Reshaping a helical minibinder against a phasin family protein

The starting design is a 65-residue minibinder whose two helices lie against a helical target, a phasin family protein from Actinomycetes. Its first helix presents leucines, a phenylalanine and several polar side chains, while its second lays a row of aromatic rings along a largely hydrophobic surface. Structures and outcomes here are computed rather than measured, each effect reflecting how a prediction model rates the interface.

Target sequence: MADSTSNKSTGGAADKGADKGAFDEAVARGQEVFETTEARIRELNEQIIDAAKKTGSTSLDTYEKALSSILEYETKAAEATQIDFVNAVTKAHVSFVTDMSKAFTDAAREMLK

Starting binder sequence: LVESAKASNRKLYLTQLSFLEDLAEGKGDKAERLVKDFEKFYLKKNKEFNKEVDEIEAEAKKLHN

Predicted starting complex, target first:
Amino acid sequence: MADSTSNKSTGGAADKGADKGAFDEAVARGQEVFETTEARIRELNEQIIDAAKKTGSTSLDTYEKALSSILEYETKAAEATQIDFVNAVTKAHVSFVTDMSKAFTDAAREMLK
Amino acid sequence: LVESAKASNRKLYLTQLSFLEDLAEGKGDKAERLVKDFEKFYLKKNKEFNKEVDEIEAEAKKLHN
């Protein structure tokens, strides 16, 4: 009969339902962050195409600075969710964008001399 | 979430590639090689990213299922 009292000692299990709702909301917020970040990066890329043809490597410095600000915003927005999954995916995404954009500006600078 | 990040990465790459191809047009073999090196770098980084986020997603599903 002591087995029926062990049900009380697992009271922490009842909290899973509330966490599920909060988790879904945090994932949705994380998706909004990615969509906002993608839109800002696309706008930045469009602006740099025209500028680079006229100003060369100077516009690439501006691109790198603006990108750094966008990525910092993405990191902080993900941290605000307090969800490890959202933060971990965001860190991977920031690292990928950083590496790709460095390779991009390196190649572009070489072509511009 | 993971799918949105993968789509975002591909869109970024295609925009960057298009710009580099335009810049390389008519600039000779060195510029063409730089474009190919950029494509190779993306393939490597994309594979690494996909692996990492797939592992993160799998671990998160264990904790929430």
């Amino acid at each position: 009969m002591a087995d029926s009292t062990s049900n009380k000692s697992t009271g922490g299990a009842a909290d899973k339902g509330a966490d599920k709702g909060a988790f879904d909301e945090a994932v949705a917020r994380g998706q909004e962050v990615f969509e906002t970040t993608e839109a800002r990066i696309r706008e930045l890329n469009e602006q740099i195409i025209d500028a680079a043809k006229k100003t060369g490597s100077t516009s690439l410095d501006t691109y790198e600075k603006a990108l750094s600000s966008i990525l910092e915003y993405e990191t902080k927005a993900a941290e605000a969710t307090q969800i490890d999954f959202v933060n971990a995916v965001t860190k991977a995404h920031v690292s990928f964008v950083t590496d790709m954009s460095k390779a991009f500006t390196d190649a572009a600078r070489e072509m511009l001399k | 979430l993971v799918e949105s990040a993968k789509a975002s990465n591909r869109k970024l790459y295609l925009t960057q590639l298009s710009f580099l191809e335009d810049l390389a047009e008519g600039k000779g073999d060195k510029a063409e090689r730089l474009v190919k090196d950029f494509e190779k770098f993306y393939l490597k980084k994309n594979k690494e990213f996909n692996k990492e986020v797939d592992e993160i997603e799998a671990e998160a599903k264990k904790l929430h299922n």

Binder L20 and L23 sit by target A108 and M111, and binder F38, F41, Y42 and F49 cover the target from A92 to F104. Both ends of the binder gather near target F85. Every mutation is made in the binder and judged against the working design, the best one so far.

What does K to H at position 30 do? Predicted affinity holds about level. Binder K30 forms a salt bridge with target E110, and histidine instead hydrogen-bonds to that glutamate and rests against it, apparently a fair exchange. The starting sequence remains the working design.

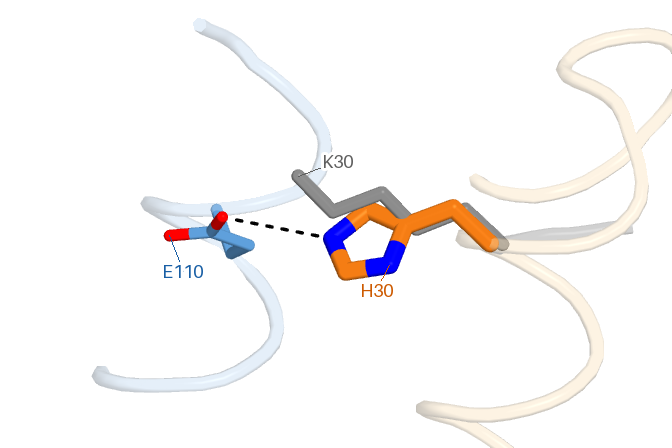
K to H at position 30 beside target E110, with the old side chain gray, the new one orange and the target blue. Dashes in these pictures mark polar contacts in a single prediction; the description keeps to bonds found in a majority of the models.

How about F to H at position 49 with I to L at position 56? Predicted binding hardly moves, and neither is kept. Histidine retains the ring's contacts with target A92 and F96 but loses H93. Leucine, like isoleucine, meets target F85 and A88, and it also reaches V89. Both mutations roughly preserve size, which may be why the pair is tolerated.

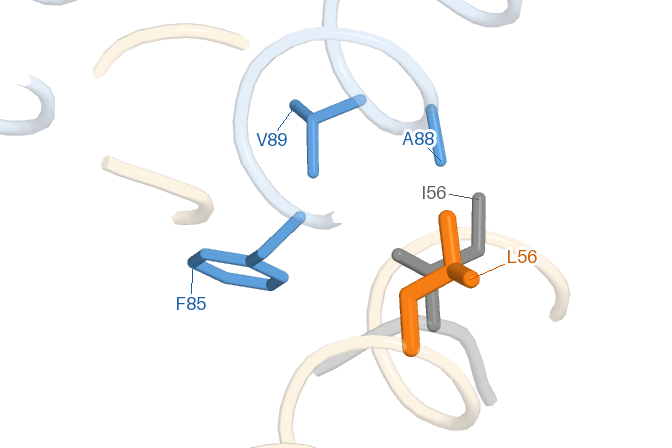
I to L at position 56, with target F85, A88 and V89.

What follows from A to V at position 5? Predicted affinity increases. Alanine touches target F34, whereas valine spans F34 and H93, and binder S4 and S8 also settle against F34. Binder S8 and N9 lose their hydrogen bonds to target H93, so fuller packing around these rings seems to outweigh the polar losses. V5 joins the working design.

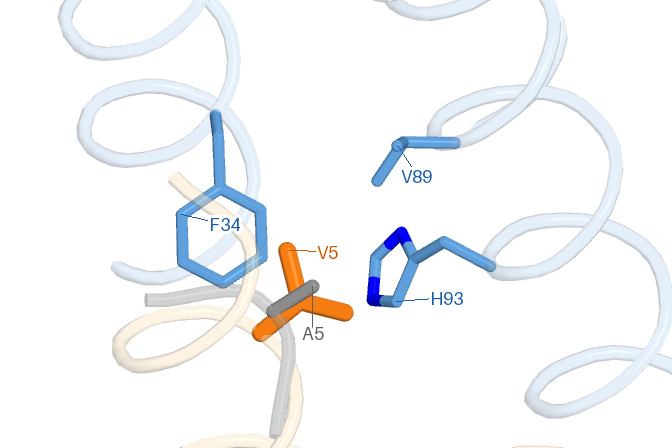
A to V at position 5, with target F34, V89 and H93.

What if L to E at position 1 accompanies F to I at position 38? The prediction is about the same, so the pair is set aside. Glutamate keeps the backbone hydrogen bond to target Q31 but lacks leucine's contact with V89. Isoleucine stays on target A103 and trades M100 and F104 for A107. Binder N9 and Q16 gain hydrogen bonds to target H93 and Y63, respectively, which may compensate.

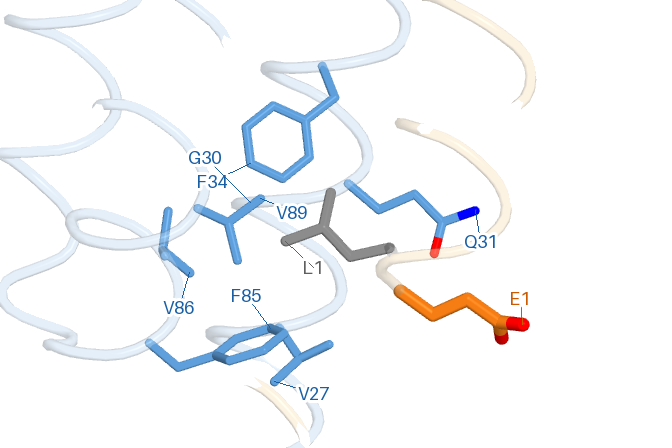
L to E at position 1, with target residues including Q31, F34, F85 and V89.

How does V to F at position 53 fare? It is predicted to impair binding and is dropped. Valine only grazes target A92, while phenylalanine lies against V89. However, binder V2 and E57 lose target F85, and binder F49 loses H93, suggesting that the bulky ring disturbs the surrounding packing.

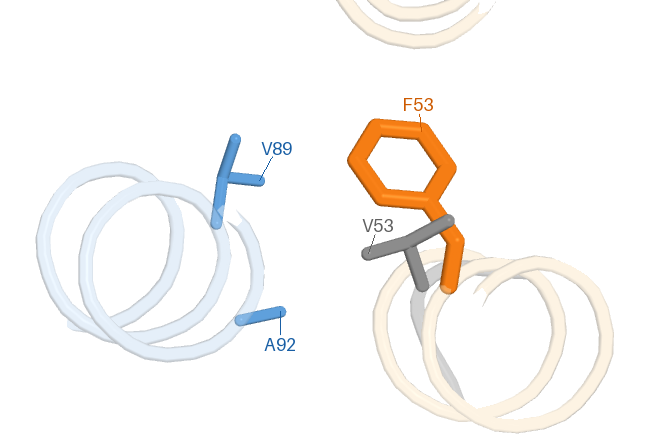
V to F at position 53, with target V89 and A92.

What comes of F to H at position 38 with K to R at position 45? Predicted affinity is essentially unchanged, and the working design stands. Histidine keeps target A103 and F104, while arginine preserves the salt bridge to D99 and adds a hydrogen bond to S95. Both let go of target M100, but binder Y13 and Q16 now meet it, perhaps covering the loss.

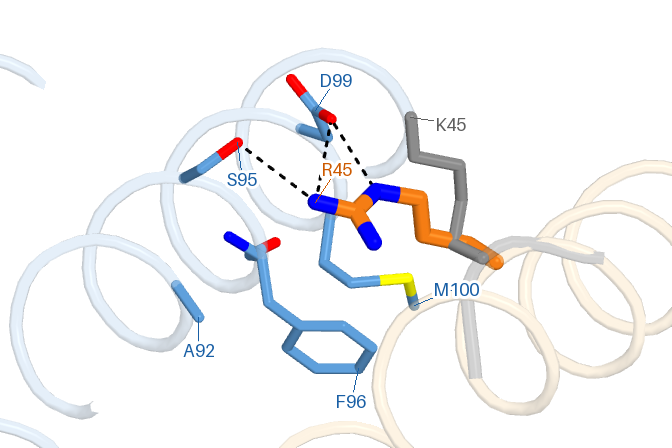
K to R at position 45, with target S95, F96, D99 and M100.

And A to G at position 31? It makes little predicted difference and is not retained. Both residues only brush target M111, so the missing methyl group probably contributes little to the interface. Binder K30 gains a hydrogen bond to the backbone of target E110, without evident benefit.

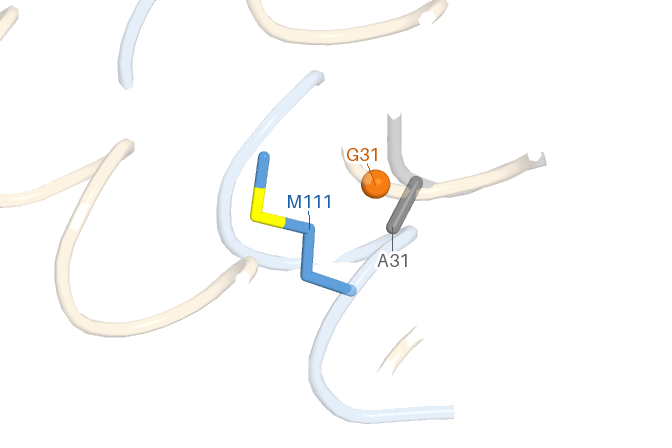
A to G at position 31, with target M111.

What is the effect of L to I at position 1? Predicted affinity decreases, so leucine stays. Isoleucine lies against target Q31, F34 and F85, giving up V89 and the backbone hydrogen bond to Q31. Binder S4 and S8 also leave target F34. The design with glutamate here shares most of these losses at no clear cost, though it keeps the hydrogen bond, so the contacts offer only a partial explanation.

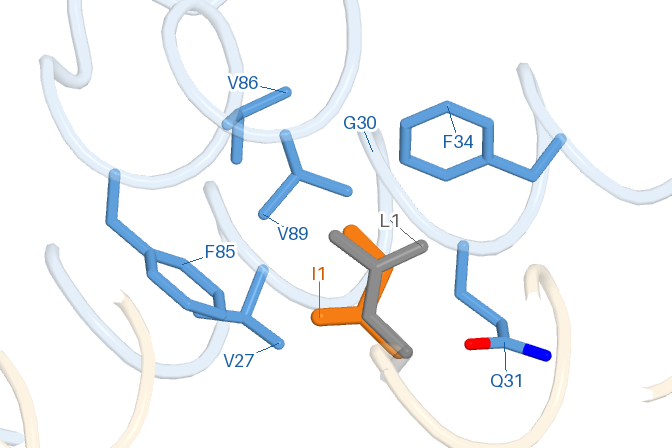
L to I at position 1, with target residues including Q31, F34, F85 and V89.

What happens with L to R at position 20 and F to Q at position 41? The pair is predicted to impair binding and is discarded. Leucine nestles among target F104, A107, A108 and M111, of which arginine keeps only A107. Phenylalanine covers target D99, M100 and A103, while glutamine scarcely reaches the surface. Binder L23 also loses target A108 and L112, and binder K30 loses its salt bridge, although binder D22 forms one with target K53. Polar side chains probably suit this greasy stretch poorly, but neither mutation can be singled out.

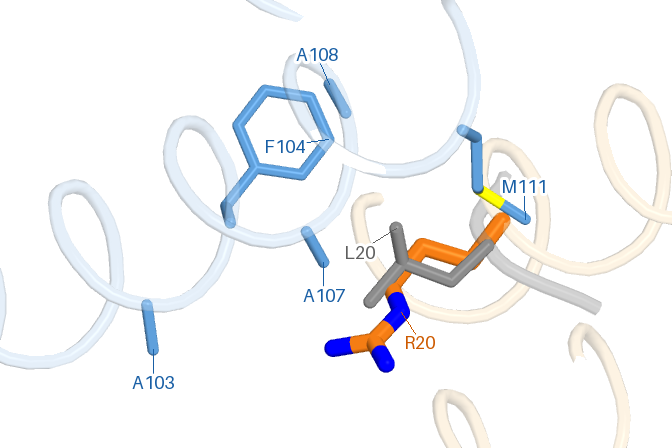
L to R at position 20, with target F104, A107, A108 and M111.

Does Y to D at position 13 alter the prediction? Not appreciably, and tyrosine stays. It only skims target M100, and aspartate makes no lasting contact, so the position seems peripheral enough to accept a charge.

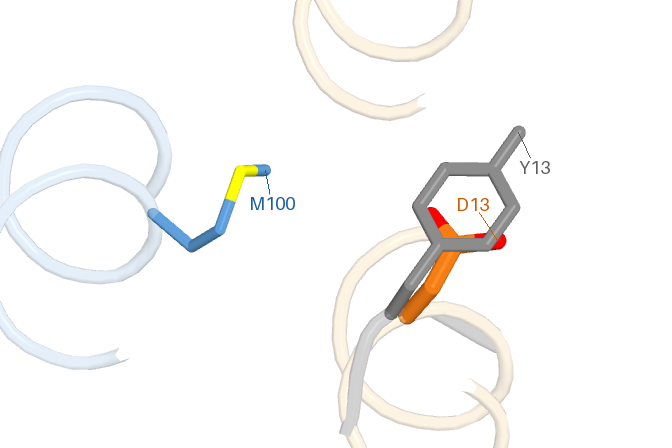
Y to D at position 13, with target M100.

What about V to A at position 35 with F to L at position 49? Predicted affinity decreases, and neither is kept. Position 35 stays at the fringe of target M111, while leucine holds target A92 and F96 but loses H93. The design with histidine at 49 also loses H93 yet holds level, so that contact alone is no explanation. A flat ring may matter at 49, or valine may support the binder's fold.

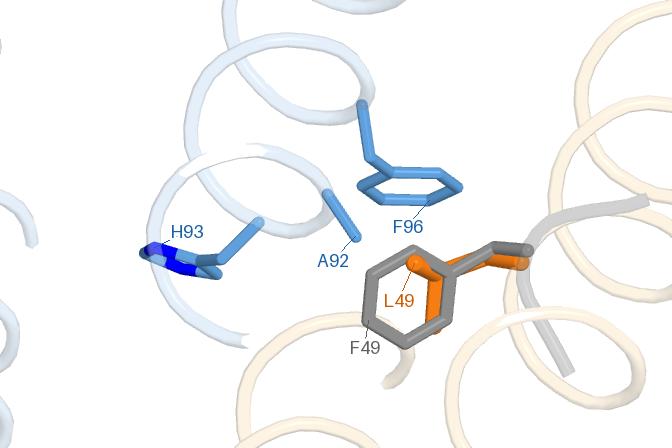
F to L at position 49, with target A92, H93 and F96.

Where does E to D at position 52 lead? Predicted binding stays much as it was, and so glutamate remains. The shorter aspartate no longer holds against target A92, which suggests that this contact contributes little.

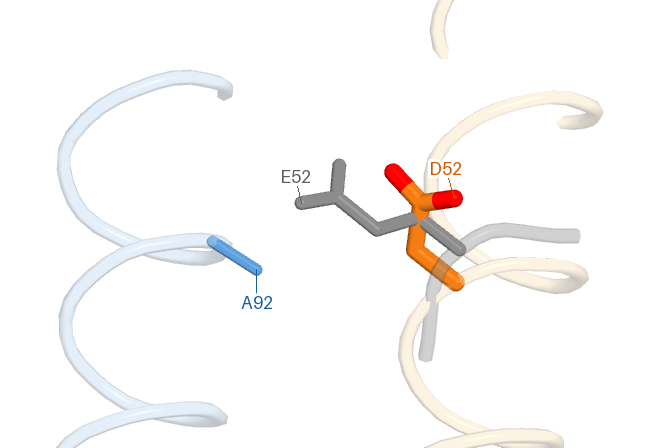
E to D at position 52, with target A92.

How do A to E at position 31 and E to F at position 57 perform together? They leave predicted affinity about even and are not carried forward. Glutamate at 31 reaches target M111 more fully than alanine does. At 57, both old and new side chains touch target F85, and offering it an aromatic partner brings no apparent gain in this pairing.

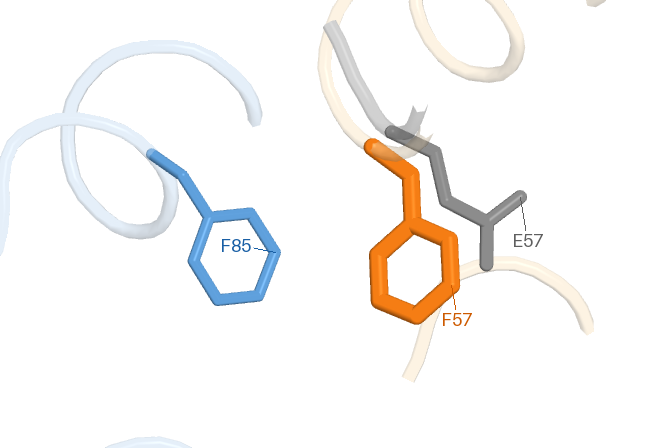
E to F at position 57, with target F85.

What results from F to E at position 19 with I to W at position 56? The pair is predicted to improve binding, and both enter the working design. Glutamate loses target A52 but still lies against I49 and F104, presumably through its methylene groups. Tryptophan keeps target F85 and A88 and extends to D84. Nearby, binder V53 now meets target V89, and binder A60 meets F23. Broader packing at this end is a plausible cause, although neither mutation is tested alone.

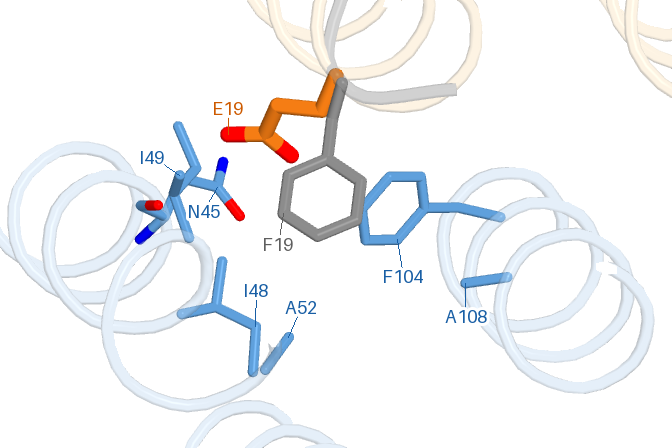
F to E at position 19, with target residues including I49, A52 and F104.

What do T to S at position 15 and E to K at position 25 bring? Predicted affinity decreases sharply, and the pair is dropped. Threonine lightly touches target N45, and serine is similarly marginal at R42 and N45. Loop position 25 has no stable target partner in either form. Farther off, binder S4 loses its hydrogen bond to target Q31, and binder W56 parts from D84.

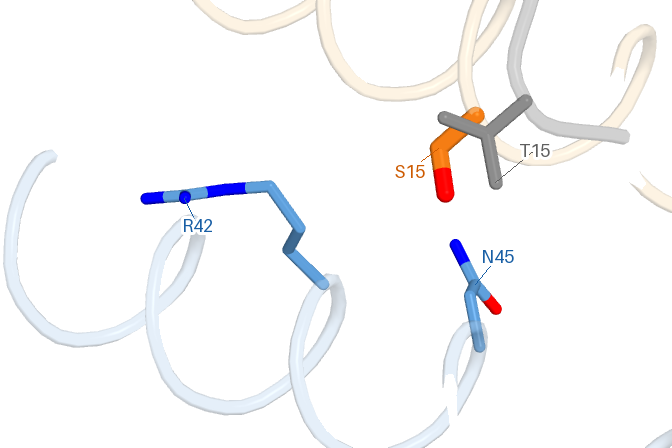
T to S at position 15 in the paired design, with target R42 and N45.

And T to S at position 15 by itself? It is predicted to impair binding severely, so the mutation at 25 is not needed for such a drop. Serine now rests on target R42 and hydrogen-bonds to N45, yet the same contacts of binder S4 and W56 disappear. The local contacts do not explain the result. Threonine, whose methyl group may help seat the helix, stays.

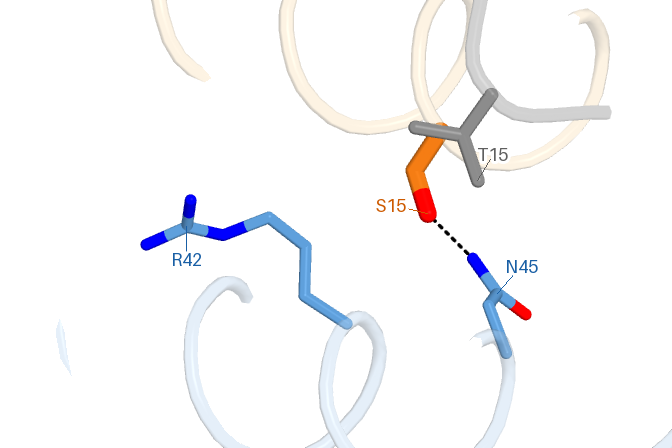
T to S at position 15 alone, with target R42 and N45.

How does V to F at position 53 behave with E19 and W56 in place? Predicted affinity decreases steeply, and valine is retained. Valine here sits against target V89, whereas phenylalanine finds no steady partner. Binder F49, W56 and E57 lose target H93, D84 and F85, respectively, which again points to crowding.

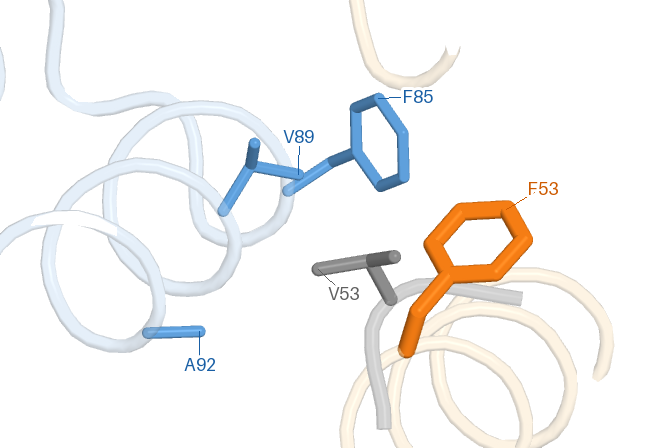
V to F at position 53, with target F85, V89 and A92.

What if T to S at position 15 is combined with V to F at position 53? The combination is predicted to impair binding greatly and is not kept. Serine hydrogen-bonds to target N45, and phenylalanine takes over valine's contact with V89. Binder V2 and E57 nevertheless lose target F85, and binder A60 loses F23. Every design with binder F53 separates E57 from target F85, consistent with a ring too large for the site.

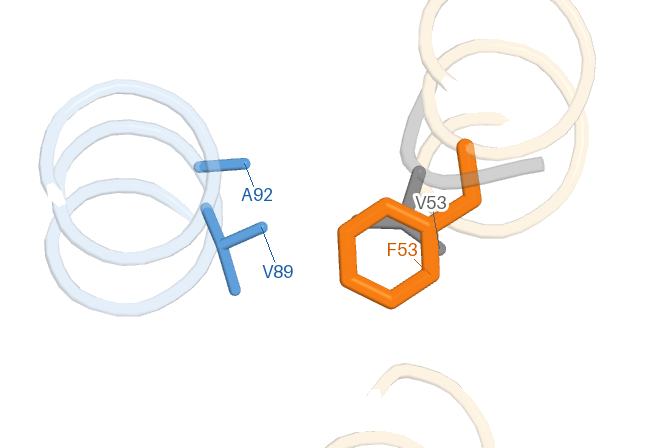
V to F at position 53 in the paired design, with target V89 and A92.

The best design overall carries A to V at position 5, F to E at position 19 and I to W at position 56. It is predicted to bind far better than the start, and its interface is modelled with confidence.

Final binder sequence: LVESVKASNRKLYLTQLSELEDLAEGKGDKAERLVKDFEKFYLKKNKEFNKEVDEWEAEAKKLHN

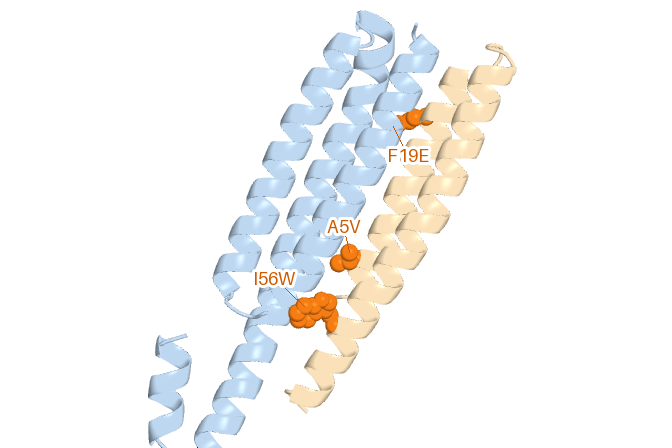
The final complex, with the target pale blue, the binder pale orange and the side chains that differ from the start as orange spheres.

What does this target want from a binder? The predictions favor hydrophobic cover from target F85 to L112, supplied by binder L20, L23 and L34 and the rings of F38, F41, Y42 and F49. At the edge, binder K30 and K45 pair with target E110 and D99, though designs with histidine at 30 or arginine at 45 do about as well. The predictions also favor valine at 5 against target F34 and H93, and tryptophan at 56 over target D84, F85 and A88, together with glutamate at 19.

Binder positions 13, 31, 52 and 57 appear tolerant of the mutations tried. Elsewhere the predictions favor restraint: keep threonine over serine at 15, compact valine over phenylalanine at 53 and leucine over isoleucine at 1, and avoid making 20 and 41 polar together or shrinking 35 and 49 together.